# Reshaping a minibinder for an ascorbate-specific EIIA protein

The surface covered by this binder lay across the helices and loops of the ascorbate-specific PTS system EIIA component. One helix offered a strip of leucines, valine, alanine and serines, while nearby loops presented tyrosine, isoleucine, histidines and glutamate. The 64-residue minibinder met this surface with its first and third helices.

Target sequence: MLSTIVKPEYIQLKQEVHSFEEAIELAMSPLLKGGAVTQEYVKKVMEIYKETGPYIVITKHVALPHAPTEYGALATAMGITTLKVPVESGHETNDPVRYLFSLSAADGEKHLKALSELVAFLSDDKFLTMLDNATTKEEIINYIKKEEGNE

Starting binder: SVVDAQIAMIKRKYDAIKDRLSQEDKEDFEFHLKWLEDNKDDPKIPKKDVLLHMVMLSMVIANL

Modelled complex:
């Protein structure tokens, strides 16, 4: 359940950045500070984006900063970062990016599970509207818990 | 459609880099691509399932 891996300290609302690279660094920062990932993991996320292109931009307006577990995913955690002004990543169809879901998963099974759960939320148009309207981090956590309890 | 445009973009990148991918990664990509080709326009298929397979295509590229 996403509510078990998202914490208020991993949520950053209406942040100001000037580039997608800055957005990636910002989105990874709470997981780094919280000990869920290593510095090498954060560096690898950036290296993959620079080498392969904006394929961490997974759907309209949404990026999923992540890297393979072996580069330093120490615990399963998800960050949520929303941008005050969206930024261009270079993705042909999904720009501009406003929402970043930074992901660390302790193994491949937990990675796939977290991704599948996130995708279920992203497929509901109300989820991103809730993120835009939320004024506290706790509102976001409570929304996720409520939706998971209704399933 | 936006789904069709995104698939086309991802497929162009896949074709450019597939020699650098493992056989397992190529099989995973082609599995999800085939599923999307068969199902993306079927109104009985949940929107979340289409999105998941789209994301799985991007993940093969993003985790190179």
């Amino acid at each position: 359940m996403l509510s078990t891996i998202v914490k208020p300290e991993y949520i950053q609302l209406k942040q100001e950045v000037h580039s997608f690279e800055e957005a990636i660094e910002l989105a990874m920062s709470p997981l780094l500070k919280g000990g869920a990932v290593t510095q090498e993991y954060v560096k690898k996320v950036m290296e993959i984006y620079k080498e392969t292109g904006p394929y961490i931009v997974i759907t309209k307006h949404v990026a999923l900063p992540h890297a393979p577990t072996e580069y330093g995913a120490l615990a399963t955690a998800m960050g949520i970062t929303t941008l005050k002004v969206p930024v261009e990543s270079g993705h042909e169809t999904n720009d501009p990016v406003r929402y970043l879901f930074s992901l660390s998963a302790a193994d491949g099974e937990k990675h796939l599970k977290a991704l599948s759960e996130l995708v279920a939320f992203l497929s509901d148009d109300k989820f991103l509207t809730m993120l835009d309207n939320a004024t506290t981090k706790e509102e976001i956590i409570n929304y996720i818990k409520k939706e998971e309890g209704n399933e | 459609s936006v789904v069709d445009a995104q698939i086309a973009m991802i497929k162009r990148k896949y074709d450019a880099i597939k020699d650098r991918l493992s056989q397992e990664d190529k099989e995973d990509f082609e599995f999800h691509l085939k599923w999307l080709e068969d199902n993306k326009d079927d109104p009985k298929i949940p929107k979340k399932d289409v999105l998941l397979h789209m994301v799985m295509l991007s993940m093969v590229i993003a985790n190179l």

All structures and binding outcomes here were computed, and none was measured. Each step made one or more replacements in the parent, meaning the best design so far.

## Step 1: L51I

The L51I variant's predicted affinity stayed about level with the parent's. Leu51, in the binder's third helix, had rested against target Val119, Leu122 and Ser123. Isoleucine lost Leu122 but kept the others, apparently preserving enough nonpolar contact. The starting design remained the parent.

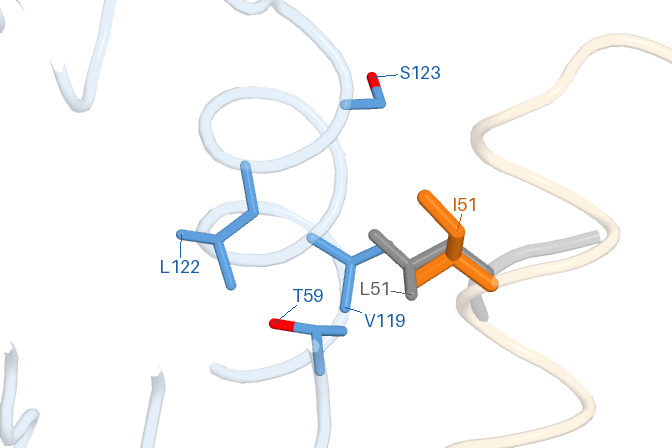
L51I, with the old side chain in gray, the new one in orange, and target Thr59, Val119, Leu122 and Ser123 in blue. Only one of the repeated predictions is pictured each time, with dashes for its possible hydrogen bonds; a bond that most other predictions lack is treated as absent in the text.

## Step 2: M59S

With M59S, the binder was expected to bind about equally well. Met59, in the third helix, had touched target Leu64, His66 and Leu115, whereas serine made a hydrogen bond to His66. That bond, and a new contact between binder Ser58 and target Tyr55, may have offset the lost packing. Methionine stayed.

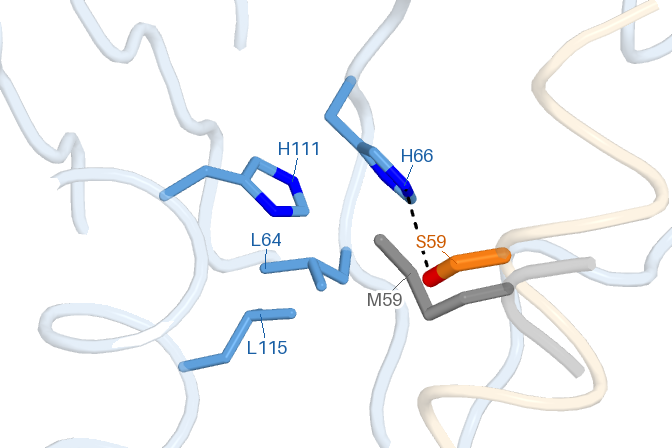
M59S beside target Leu64, His66, His111 and Leu115.

## Step 3: S58K

S58K was predicted to lower affinity. Binder Ser58 had only grazed target Tyr55, while lysine lay against it and hydrogen-bonded to the backbone of target Ile58. However, binder Gln6 lost its own bond to that backbone, and binder Leu51 lost target Leu122 and Ser123. The long side chain may have disrupted more than it added, and it was dropped.

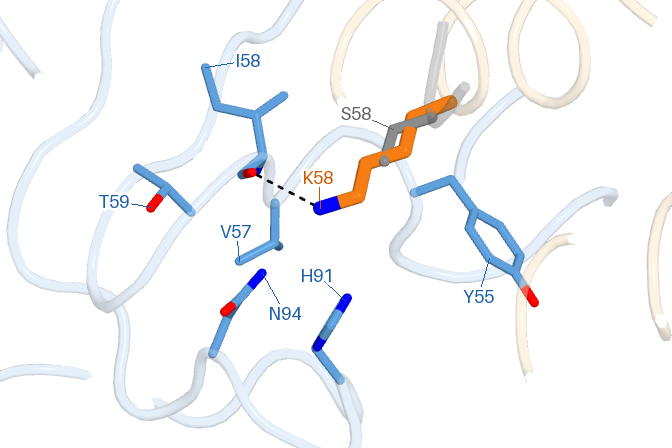
S58K near target Tyr55, Ile58 and His91.

## Step 4: K47Q and L51N

Together, K47Q and L51N yielded a looser predicted binder and were discarded. Binder position 47 remained marginal to the interface. Asn51 hydrogen-bonded to target Ser123 but gave up leucine's packing against Val119 and Leu122. A polar amide plausibly suited that greasy patch poorly, although neither replacement was tested alone.

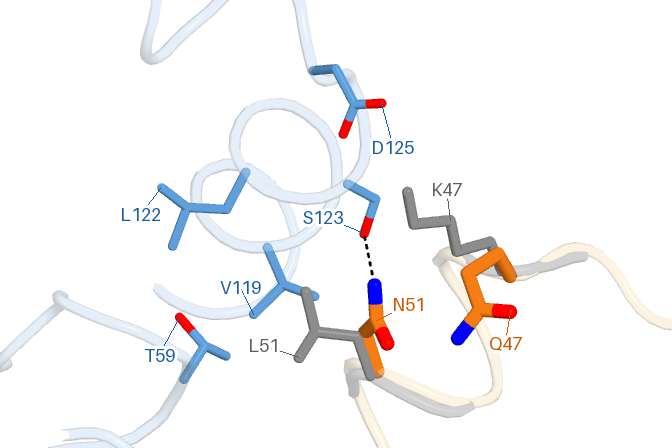
K47Q and L51N with target Val119, Leu122, Ser123 and Asp125.

## Step 5: Q6L

For Q6L, modelled binding deteriorated relative to the parent. Gln6, in the binder's first helix, had hydrogen-bonded to the backbone of target Ile58 and leaned on target His91. Leucine's side chain could form no such bond and only brushed the His91 loop, which probably explained the loss. Glutamine was retained.

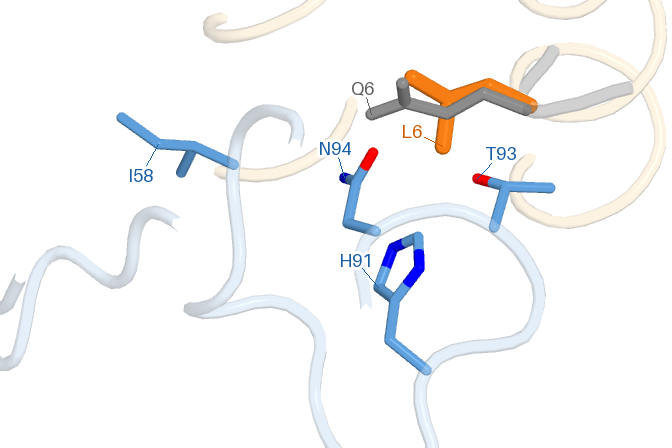
Q6L near target Ile58, His91, Thr93 and Asn94.

## Step 6: L51H

L51H came out far looser than the parent in the prediction. Binder Leu51 had fitted against target Val119, Leu122 and Ser123, but the variant could not be placed reliably, leaving no new contacts to interpret. A rigid, polar ring may have been a poor match for this patch. Leucine stayed.

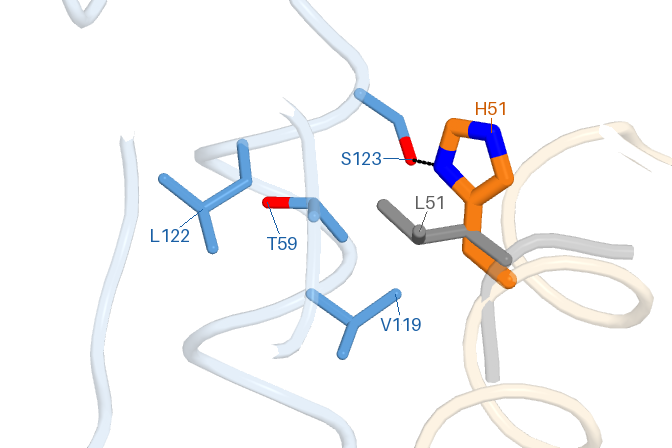
L51H with target Thr59, Val119, Leu122 and Ser123.

## Step 7: K47H

The K47H variant's computed affinity remained close to the parent's. Binder Lys47 had skimmed target Ser123 and Asp125, and histidine settled more fully against Ser123. Extra contact with a small polar residue at the rim seemed to be worth little, and the parent was unchanged.

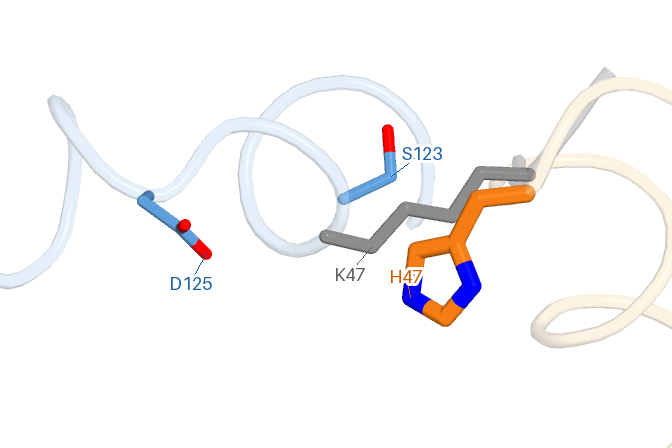
K47H beside target Ser123 and Asp125.

## Step 8: A5I and K48E

With A5I and K48E, the binder was expected to bind worse. Binder position 5 hardly reached target Thr93 with either side chain, while Glu48 lost lysine's contact with target Ala120. Binder Gln6 also switched its hydrogen bond from target Ile58 to Thr93, and binder Leu51 lost some packing. This step could not separate the two replacements, and neither was kept.

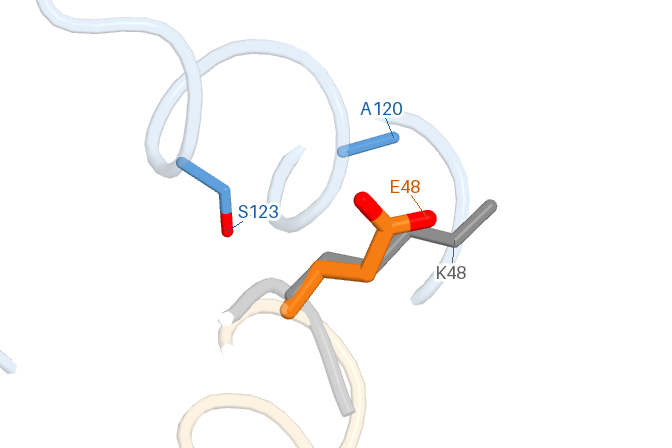
K48E near target Ala120 and Ser123.

## Step 9: K48H and L64G

The pair K48H and L64G was predicted to lower affinity sharply. Binder His48 only grazed target Ala120, where lysine had packed, and glycine removed the contact between the binder's terminal Leu64 and target Thr52. Glycine might also have frayed the end of the helix. Either replacement could have contributed, and both were dropped.

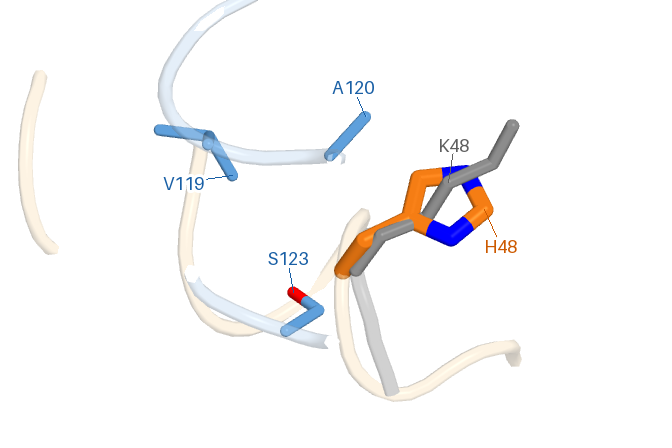
K48H near target Val119, Ala120 and Ser123.

## Step 10: N63W

N63W yielded a binder predicted to be roughly equivalent to the parent. At the end of the third helix, Asn63 had hydrogen-bonded to target His66. Tryptophan instead spread across target His66, Ala67, Pro68 and His111. The broader packing may only have repaid the lost bond and the cost of fitting a bulky ring, and it was not adopted.

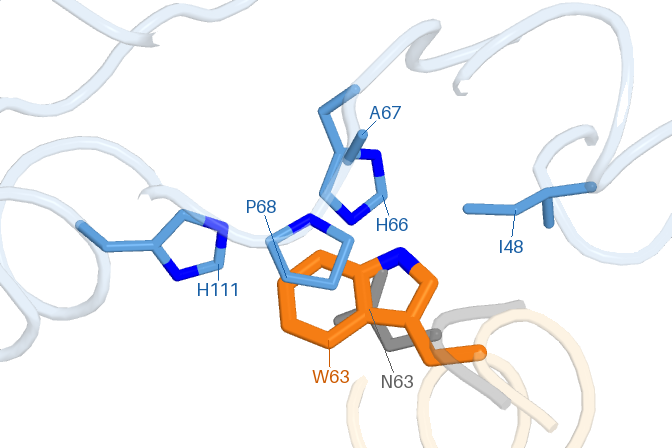
N63W with target Ile48, His66, Ala67, Pro68 and His111.

## Step 11: L52V

For L52V, predicted binding weakened. Binder Leu52 had spanned target Ser116 and Val119, but the shorter valine reached only Val119. Reduced reach, perhaps with valine's lower preference for helices, offered a likely explanation. Leucine was retained.

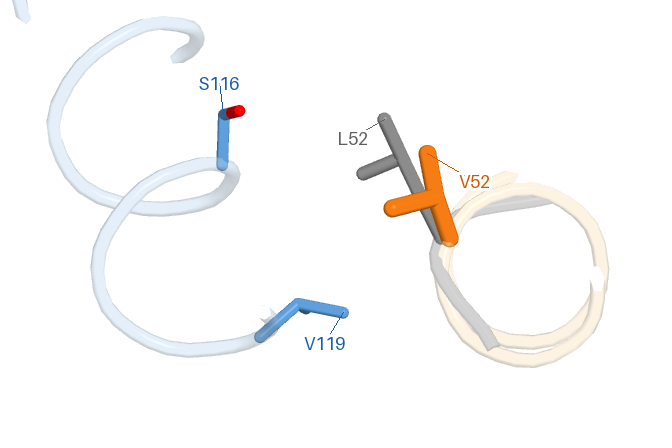
L52V beside target Ser116 and Val119.

## Step 12: R12Y and V55Y

The R12Y and V55Y variant was modelled as far looser than the parent. Binder Tyr12 lost arginine's salt bridge to target Glu92. Binder Val55 had nestled among target Ile58, Leu115 and Val119; its tyrosine replacement left Val119 and extended to target Leu64 and His66. Lost charge pairing, crowding at the centre, or both could have been responsible. Neither replacement was kept.

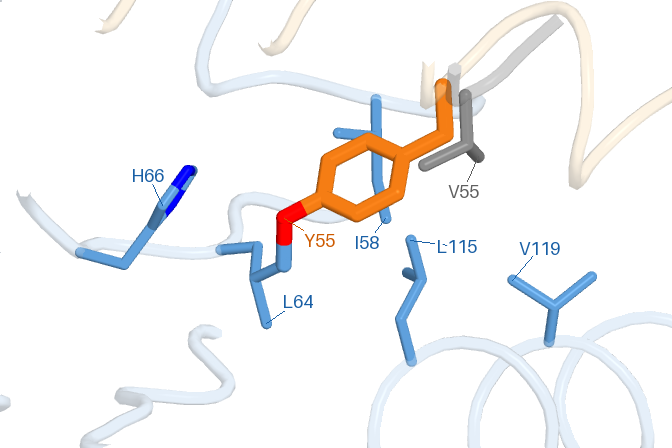
Binder V55Y among target Ile58, Leu64, His66, Leu115 and Val119.

## Step 13: K48E

With K48E alone, predicted affinity sank below the parent's. Binder Glu48 still touched target Ala120, as lysine had, although binder Leu51 lost target Ser123. The contacts explained little, but nearby target Asp124 and Asp125 may have disfavored a negative charge. The replacement was rejected, and it could have accounted for the loss in step 8.

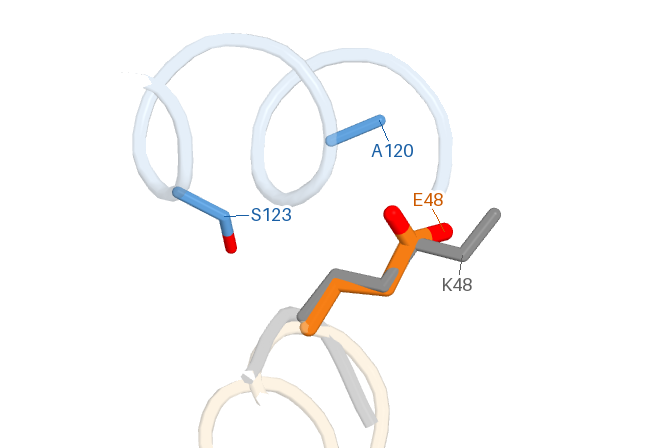
K48E beside target Ala120 and Ser123.

## Step 14: K48R and N63F

With K48R and N63F, the binder was expected to bind better. Binder Arg48 preserved the positive charge and the contact with target Ala120. Binder Phe63 traded asparagine's hydrogen bond for packing against target Ile48, His66, Ala67 and Pro68. Unlike tryptophan, it reached the nonpolar Ile48, which may have helped, but the gain could not be assigned to either replacement. Both were carried into the new parent.

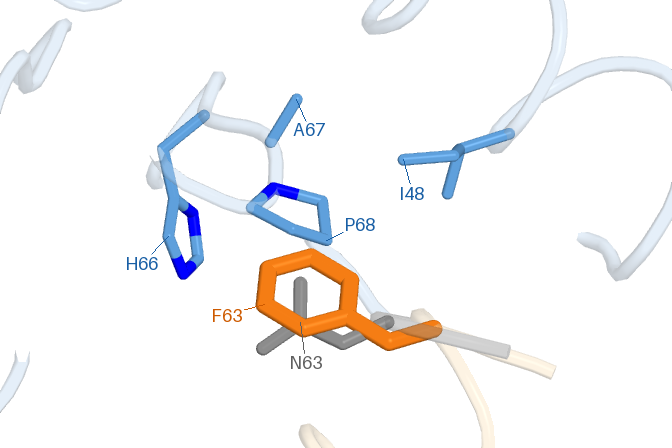
N63F with target Ile48, His66, Ala67 and Pro68.

## Step 15: R48Y

R48Y was predicted to roughly preserve affinity. Tyrosine kept arginine's contact with target Ala120 and added Val119, while binder Leu52 lost target Leu115 and Ser116. These shifts may have cancelled out, and a positive charge appeared not to be essential here. Arginine stayed.

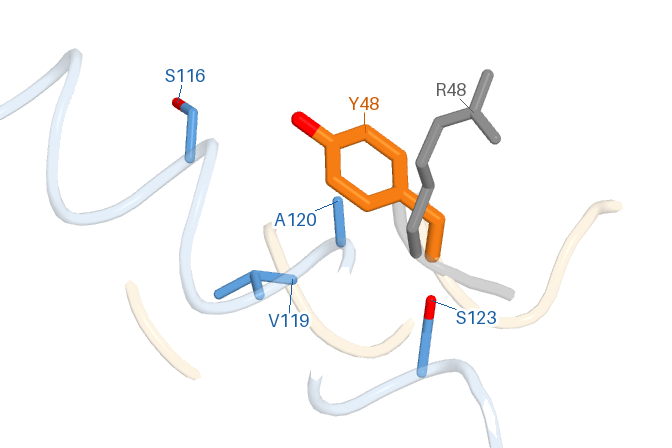
R48Y near target Ser116, Val119, Ala120 and Ser123.

## Step 16: L51I

Applied to the new parent, L51I yielded about the same predicted binding. Isoleucine held on to target Val119 and Ser123 but lost Thr59 and Leu122, while binder Lys47 gained contact with Ser123. As in step 1, a similarly sized aliphatic side chain seemed sufficient. The parent kept leucine.

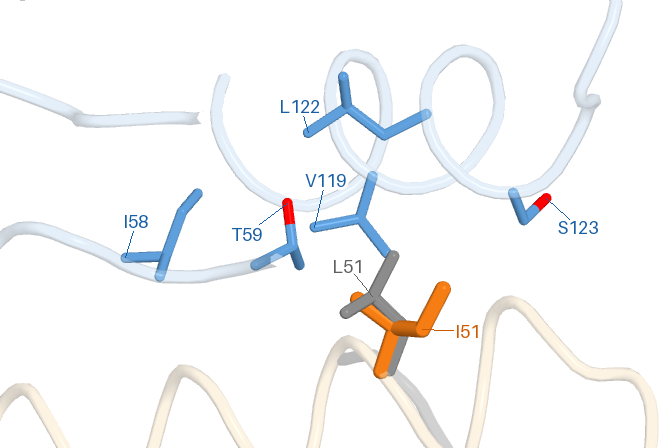
L51I with target Thr59, Val119, Leu122 and Ser123.

## Step 17: L51R

For L51R, computed binding deteriorated greatly, and the variant was discarded. Leucine had contacted target Thr59, Val119, Leu122 and Ser123, but with arginine no dependable binding arrangement emerged. Burying a long, charged side chain there was probably costly, in line with the other polar residues tried at this position.

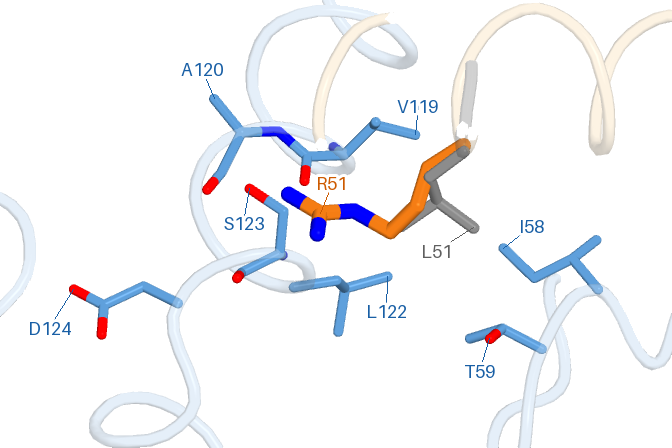
L51R laid onto the parent's pose, near target Thr59, Val119, Leu122 and Ser123.

## Step 18: I61V

I61V was modelled as tighter than the parent and was carried forward. Both side chains, near the end of the binder's third helix, rested on target Tyr55. With valine, binder Ser58 gained a hydrogen bond to that tyrosine's backbone, and binder Met59 picked up target His111 and Leu115. Trimming one carbon may have let the helix sit more snugly.

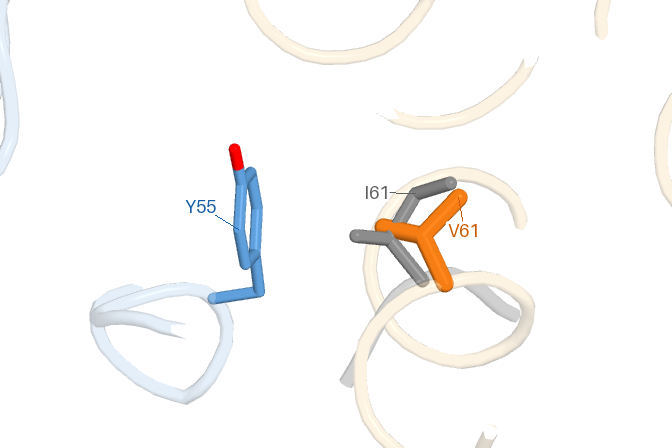
I61V beside target Tyr55.

## Step 19: M59F

The M59F variant's predicted affinity stayed about level with the parent's. Phenylalanine retained methionine's contacts with target His66, His111 and Leu115 and added target Ile58 and Leu64. Since serine had also made little difference in an earlier parent, this binder position seemed tolerant of size. Methionine stayed.

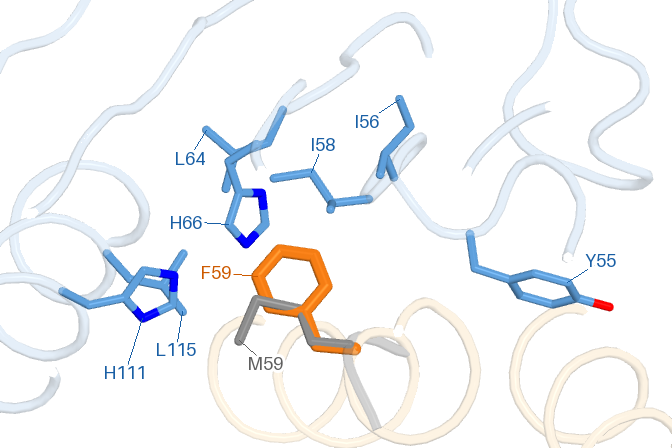
M59F among target Ile58, Leu64, His66, His111 and Leu115.

## The resulting design

The best design came from step 18 and carried K48R, I61V and N63F. It was predicted to bind far better than the starting binder, with a confidently modelled interface.

Final binder: SVVDAQIAMIKRKYDAIKDRLSQEDKEDFEFHLKWLEDNKDDPKIPKRDVLLHMVMLSMVVAFL

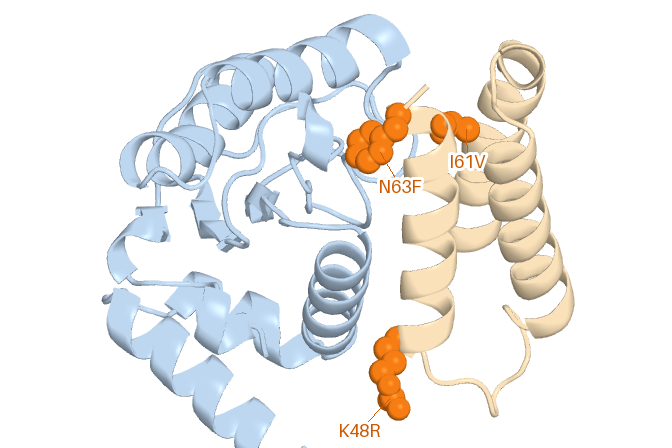
The final complex, with the target in pale blue, the binder in pale orange, and the K48R, I61V and N63F side chains as orange spheres.

## What this target wanted from a binder

Along the binder's third helix, the predictions favored aliphatic side chains facing the target's Leu115, Val119 and Leu122 strip: leucine or isoleucine at 51, leucine at 52, and the original valine at 55. Valine was preferred to isoleucine at binder position 61, against target Tyr55. Binder Phe63, beside target Ile48 and Pro68, was favored in combination with Arg48. Extra contact at binder positions 47 and 59 brought no clear benefit.

On the first helix, the predictions favored keeping Gln6 for its bond to the backbone of target Ile58. The best design also retained Arg12 opposite target Glu92, and Met9, Ile10 and Lys13 around target Tyr55, although their individual contributions were not isolated.

The predictions argued against polar or charged residues at binder position 51, glutamate at 48, lysine at 58, valine at 52 and leucine at 6. They also strongly disfavored R12Y with V55Y, and K48H with L64G, each tested only as a pair.